# Designing a minibinder for a BFN domain-containing protein

The binder covered an exposed strand of its target, a BFN domain-containing protein from Planctomycetota, along with neighboring loops and helices. This surface offered backbone groups for hydrogen bonding and a mixture of hydrophobic and charged side chains.

Target sequence: MSKDGQQDKFRLGFLTEIRIGERGYVGGLLVTNHLGRPLEFQCTAPVKPNRTQEILYGPTLETFLLAELIGRTLVEKIGVKPHLVLVEREELLELRRHINVPVACLVESLPSDQAGIGLGRQSVIWHSEFKDDGTTIKEGTKCITADADLSEPFQRVRDALSEALGTGSPPQTPTANPAPTNRDAA

Starting binder, 70 residues: SLEEEIKRAAAAAPGRSLSELAEAFAEIEDELAANNLLPIITIRFRDDDGDDPVYEAVSYVDYSDFALRR

Predicted starting complex, target first:
Amino acid sequence: MSKDGQQDKFRLGFLTEIRIGERGYVGGLLVTNHLGRPLEFQCTAPVKPNRTQEILYGPTLETFLLAELIGRTLVEKIGVKPHLVLVEREELLELRRHINVPVACLVESLPSDQAGIGLGRQSVIWHSEFKDDGTTIKEGTKCITADADLSEPFQRVRDALSEALGTGSPPQTPTANPAPTNRDAA
Amino acid sequence: SLEEEIKRAAAAAPGRSLSELAEAFAEIEDELAANNLLPIITIRFRDDDGDDPVYEAVSYVDYSDFALRR
């Protein structure tokens, strides 16, 4: 994939997050070109809500943490800006209220009562209050081939987050690092 | 300040892997949470400069005011 050709095409951001037990949430944002080649990756350190936030936000806590705090932060800080941010959970469409980039949720099939389009092997829907996003998404994603698997980059993000921050277990390669780390983190 | 400590920790480990940078922040995880600070780790994949991916672990957001307002 030519670097010059990448600059002329549409860039996708894949935003996902995992929960790491009591440590809280970690988010990741992978920006790719239209062919799925990675351009930039960002992740957060674990975010753990404090007791006051748990009480005051109640049922809205998770959406605040994932969309407003983690998602907005990653999109605002990333250097290679995506033209479209993809999420896997419909509640994360609320991110659109906090950024200037369209947000779409990957779905297996379009609900009969929601606006959306096919995209690659999947479909996407967007926030109902941002009706003009549909036009922007349709035009920008014309370069995405019908056989593209848009769920695959999300798995790459989850794998990277899990490997780095996972369950705290030793690496899968049991004999690869038998000694204490030979590359010490500061 | 805590912000300066975060920047020093990240800057002191250039070329570290994602897991090594994440581990460095895990050592101050409780202090980060108590101060509403969110560190960001960035990895760029730029081939035109001829180098491997560049790790940059220094960015943060102070979310104390943000977290209490909806």

In the starting design, the binder's first strand paired with the target's stretch from Leu39 to Ala45. All structures and binding effects described here were computed, not measured, and may be mistaken.

## Design 1: E29R, I43F, A67E

With E29R, I43F and A67E, predicted binding was unchanged. Binder Arg29 gave up a salt bridge and lay against the like-charged target Arg23. Binder Phe43 kept the backbone pairing with target Phe41, while Glu67 lost a backbone hydrogen bond to target Tyr57. The binder repositioned, perhaps offsetting these losses. The starting design remained the running best.

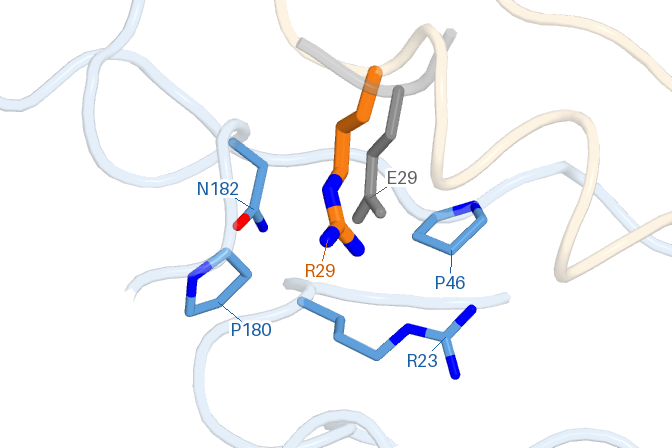
E29R near target Arg23 and Pro46, with the old side chain gray, the new one orange and target residues blue. The close-ups each come from a single predicted structure, whose polar contacts are dashed; only those that persist from model to model count as bonds in the text.

## Design 2: L18K, E29D, L38K

The mutations L18K, E29D and L38K reduced predicted binding, and the binder could not be placed reliably. Binder Leu18 had rested on target Cys43 and Ala164, and Leu38 on target Thr44, Val47, Leu69 and Thr73. Charged lysines probably suited these largely nonpolar patches poorly, though shortening Glu29 may also have contributed. All were discarded.

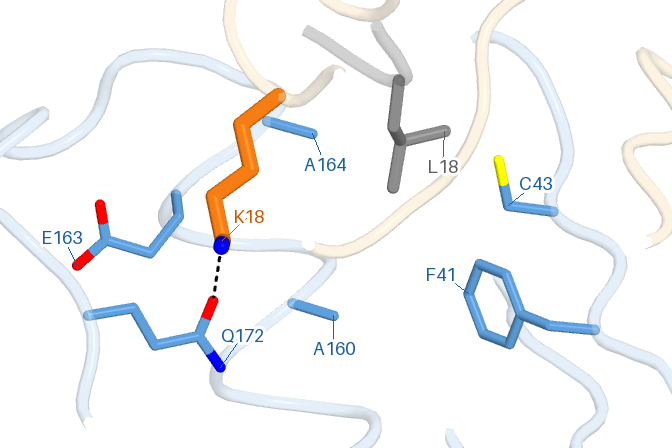
L18K near target Phe41, Cys43, Ala160 and Ala164.

## Design 3: R16K, F45Y, F66E

Predicted binding improved with R16K, F45Y and F66E. Binder position 16 stayed off the interface. Tyr45 kept its hold on target Pro38 and Leu39 but left Glu40 and Phe41, and binder Glu66 surrendered the phenylalanine's contacts with target Phe64, Glu68 and Arg72. A new salt bridge between binder Asp30 and target Lys48 may have helped, but no single mutation could be credited. This became the running best.

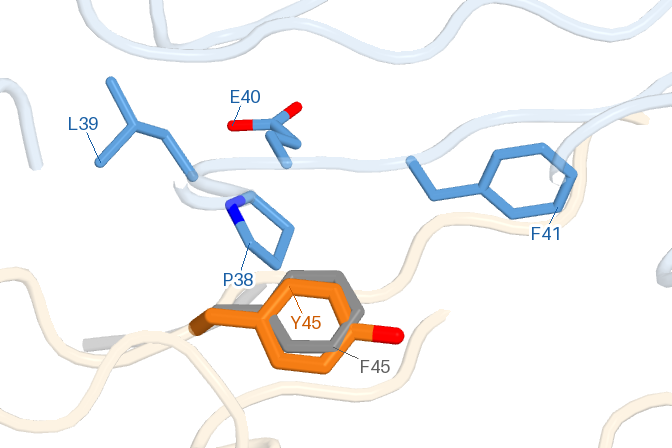
F45Y beside target Pro38, Leu39, Glu40 and Phe41.

## Design 4: I43L

I43L left predicted binding unchanged. Binder Leu43 preserved the backbone hydrogen bonding to target Phe41 and added contact with that residue. Since phenylalanine had also been tolerated here, the pairing likely mattered more than the exact hydrophobic shape. Isoleucine was retained.

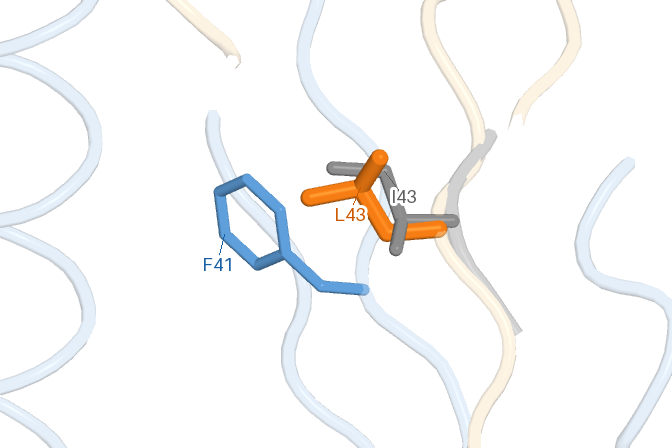
I43L beside target Phe41.

## Design 5: D48L

D48L reduced predicted binding. Binder Asp48 had made a backbone hydrogen bond to target Arg37, which leucine lost. The strand slipped by two residues, so that binder Ile41 paired with target Ala45 and Ile43 with target Cys43, and the salt bridges to target Arg23 and Lys48 broke. The aspartate may have helped keep the strands in register, and it stayed.

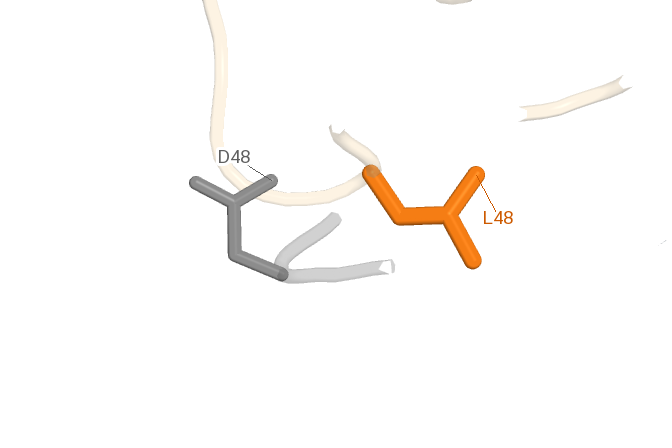
D48L, with the old binder superimposed on the new pose and no target residue near enough to show.

## Design 6: A33N

A33N greatly improved predicted binding. Binder Ala33 had only grazed target Lys48, whereas asparagine hydrogen-bonded to that residue's backbone. An amide side chain suits an exposed loop because it can satisfy backbone groups that a methyl cannot. Binder Ala22, Arg44 and Tyr63 also gained contacts with target Ala164, Val80 and Val47, respectively, suggesting a closer overall fit. This was the new running best.

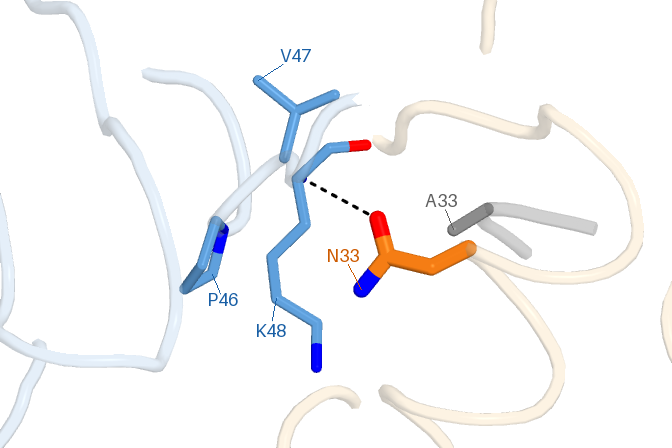
A33N against target Pro46, Val47 and Lys48.

## Design 7: E29D

Predicted binding was sharply reduced by E29D. Binder Asp29 still formed the salt bridge with target Arg23, but lost the glutamate's contact with target Pro46, and the binder moved. Arginine had been tolerated in design 1, albeit among other mutations, so reach may have mattered more than charge. Glutamate was kept.

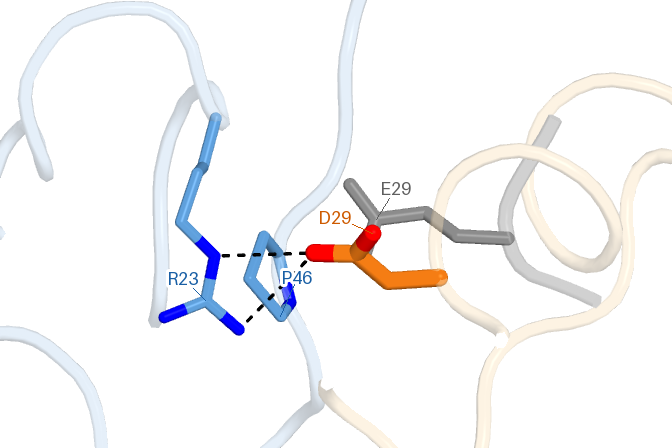
E29D near target Arg23 and Pro46.

## Design 8: R46D

R46D improved predicted binding. Neither residue at this binder loop position made lasting contact with the target, so the effect was presumably indirect. As the binder resettled, its Glu66 gained a salt bridge with target Arg72 and its Leu68 left target Phe64. The mutation joined the running best.

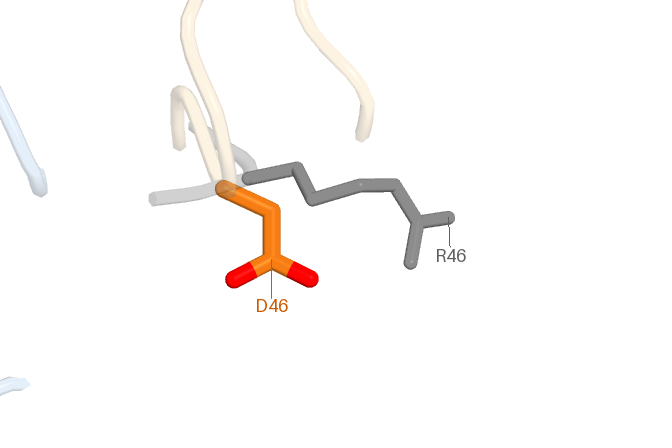
R46D, with no target residue close enough to appear.

## Design 9: L18E, D47H, E66D

Together, L18E, D47H and E66D reduced predicted binding. Binder Glu18 touched target Ala164 but lost the leucine's contacts with Phe41 and Ala160, again suggesting that charge suited this patch poorly. Binder His47 traded a backbone hydrogen bond to target Arg37 for a hydrogen bond to Gln7, and the shorter Asp66 lost the salt bridge to target Arg72. Any of these could have been costly, and none was kept.

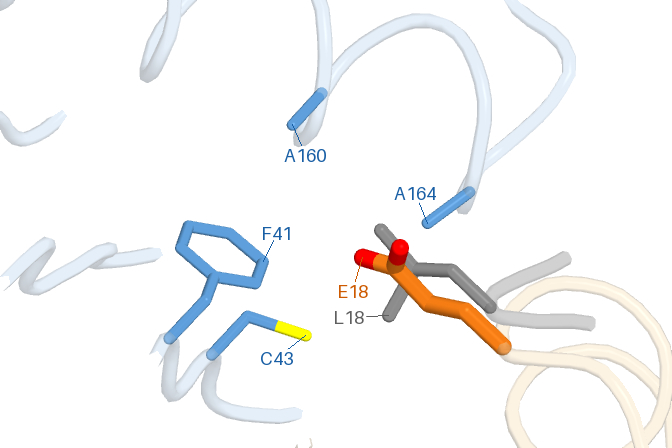
L18E near target Phe41, Cys43, Ala160 and Ala164.

## Design 10: I40T

After I40T, predicted binding was unchanged. Binder Ile40 had touched target Gln42, Thr44, Thr73 and Leu74, while the smaller, polar threonine met only Gln42. In the adjusted pose, binder Ser59 and the backbone of Tyr60 hydrogen-bonded to target Lys77, possibly compensating. The running best stood.

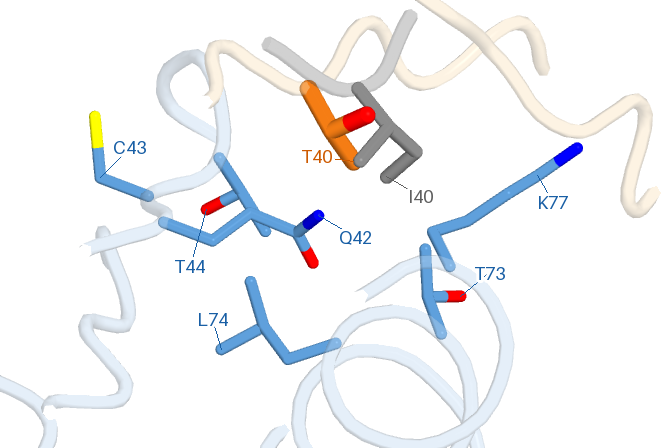
I40T near target Gln42, Thr44, Thr73 and Leu74.

## Design 11: I40T, D51G, V61I, E66L

Combining I40T, D51G, V61I and E66L improved predicted binding. Binder Thr40 again met only target Gln42, and Ser59 again bonded to target Lys77. Binder position 51 remained off the interface, and Ile61 kept the valine's contacts with target Thr73 and Lys77. Binder Leu66 exchanged the salt bridge to target Arg72 for packing against Phe64, Glu68 and Leu69, a plausible fit for a partly hydrophobic helix face.

Because I40T alone had been neutral, the gain probably needed at least one of the other mutations. All four entered the running best.

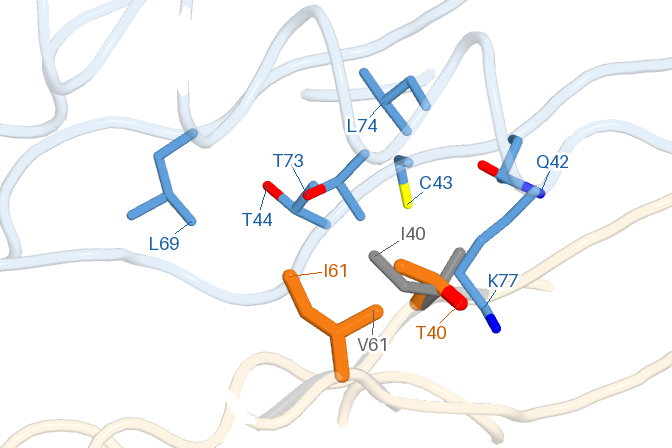
I40T and V61I near target Gln42, Thr44, Thr73, Leu74 and Lys77.

## Design 12: P39L, A67L, R70H

P39L, A67L and R70H made no net difference to predicted binding. Binder Leu39 paired with target Ala45 as proline had, and Leu67 reached target Phe64. Binder His70 kept the contact with target Tyr57, adding one with Phe64 and a hydrogen bond to Glu68. Loss of the salt bridge from binder Asp30 to target Lys48 may have offset these gains. Nothing was carried forward.

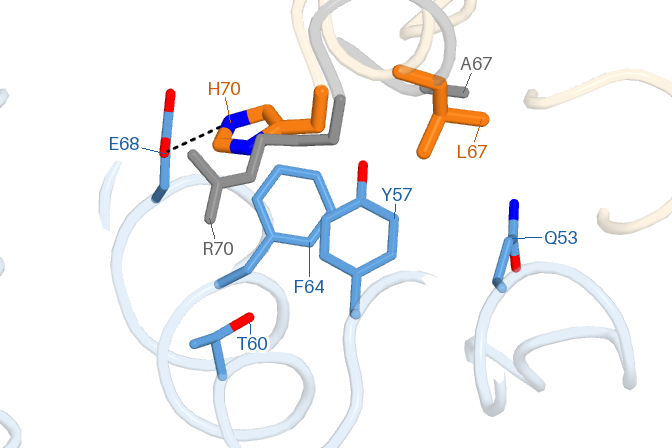
R70H and A67L near target Tyr57, Phe64 and Glu68.

## Design 13: R70H

On its own, R70H greatly reduced predicted binding. Binder His70 lay against target Tyr57, as arginine had, but lacked the extra contacts seen in design 12. The accompanying mutations there may have compensated for it, although the contacts did not explain so large a drop. Arginine stayed.

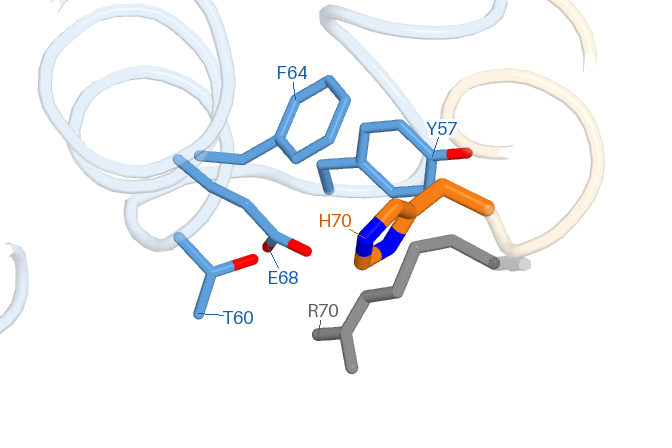
R70H near target Tyr57, Phe64 and Glu68.

## Design 14: S19V, A24L, A67L

Predicted binding was unchanged by S19V, A24L and A67L. Binder Val19, like serine, only brushed target Glu163 and Ala164, and position 24 stayed clear of the target, so the added hydrophobic bulk had little to meet. Binder Leu67 again reached target Phe64, and Asp30 again lost its salt bridge to target Lys48. None was adopted.

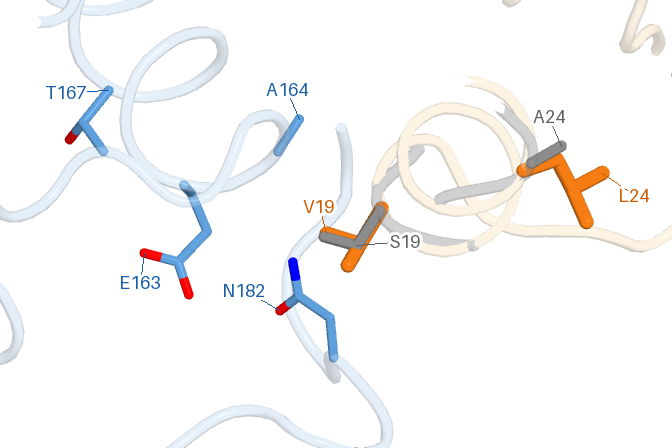
S19V and A24L, with target Glu163 and Ala164 nearby.

## Design 15: R69T

R69T likewise left predicted binding unchanged. Binder Arg69 had formed a salt bridge with target Glu68 while sitting near the like-charged Arg72, so attraction and repulsion may have roughly cancelled. Threonine instead touched target Thr52 and Gln53, and binder Asp30 parted from target Lys48. The running best kept its arginine.

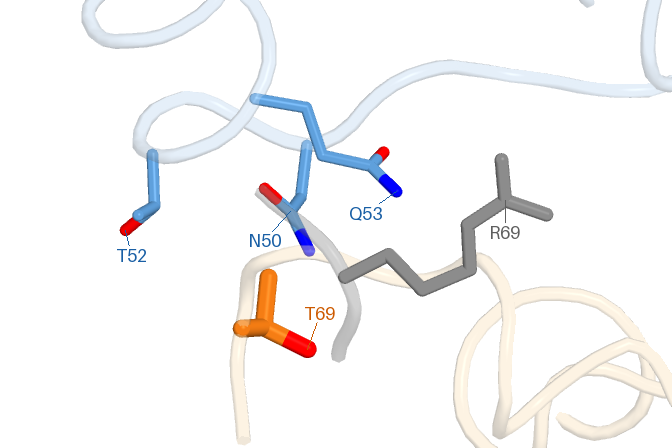
R69T near target Asn50, Thr52 and Gln53, with the old binder overlaid on the new pose.

## Design 16: A26G, L38F, Y45I

A26G, L38F and Y45I brought a large reduction in predicted binding. Binder position 26 made no lasting target contact, but glycine can destabilize a helix. Binder Phe38 added target Thr73 to the leucine's contacts, while Ile45 lost target Glu40. Binder Asn33 also lost a hydrogen bond to the backbone of target Pro46, and Leu66 left target Phe64 and Glu68. The bulky ring may have displaced these neighbors, though its effect was not isolated. All were dropped.

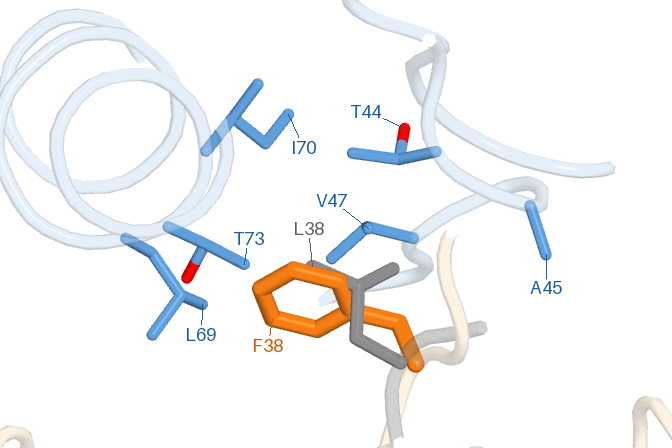
L38F among target Thr44, Val47, Leu69 and Thr73.

## The final design

Design 11 was the best overall, with a confidently modelled interface and predicted binding greatly improved over the start. It carried R16K, A33N, I40T, F45Y, R46D, D51G, V61I and F66L.

Final binder: SLEEEIKRAAAAAPGKSLSELAEAFAEIEDELNANNLLPTITIRYDDDDGGDPVYEAVSYIDYSDLALRR

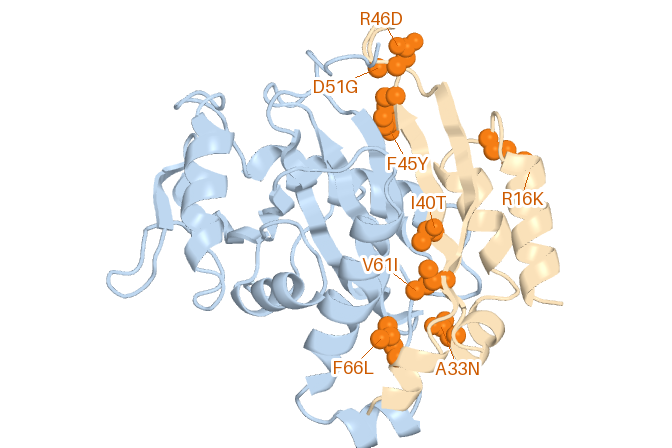
The final complex, with the target pale blue, the binder pale orange and side chains that differ from the start as orange spheres.

## What this target wants from a binder

The predictions favored a strand held in register, with binder positions 39, 41, 43 and 45 pairing with target Ala45, Cys43, Phe41 and Leu39. Position 43 accepted several hydrophobic side chains, position 40 tolerated threonine, and binder Arg44 formed a salt bridge with target Glu40.

Beside the strand, the clearest predicted gain came from binder Asn33 bonding to the backbone of the target's Pro46 to Lys48 loop. The favored binder also had a long side chain, glutamate, at 29, aspartates at 46 and 48, and arginine at 70. Its hydrophobic contacts came from Leu18 against target Phe41, Ala160 and Ala164, Leu38 against target Val47 and Leu69, and Leu66 against target Phe64, although these leucines were never tested singly.

The predictions argued against aspartate at binder position 29, leucine at 48 and histidine alone at 70. More tentatively, since these came in groups, they disfavored charge at 18 or 38, an aromatic ring at 38, isoleucine at 45 and glycine in the helix at 26.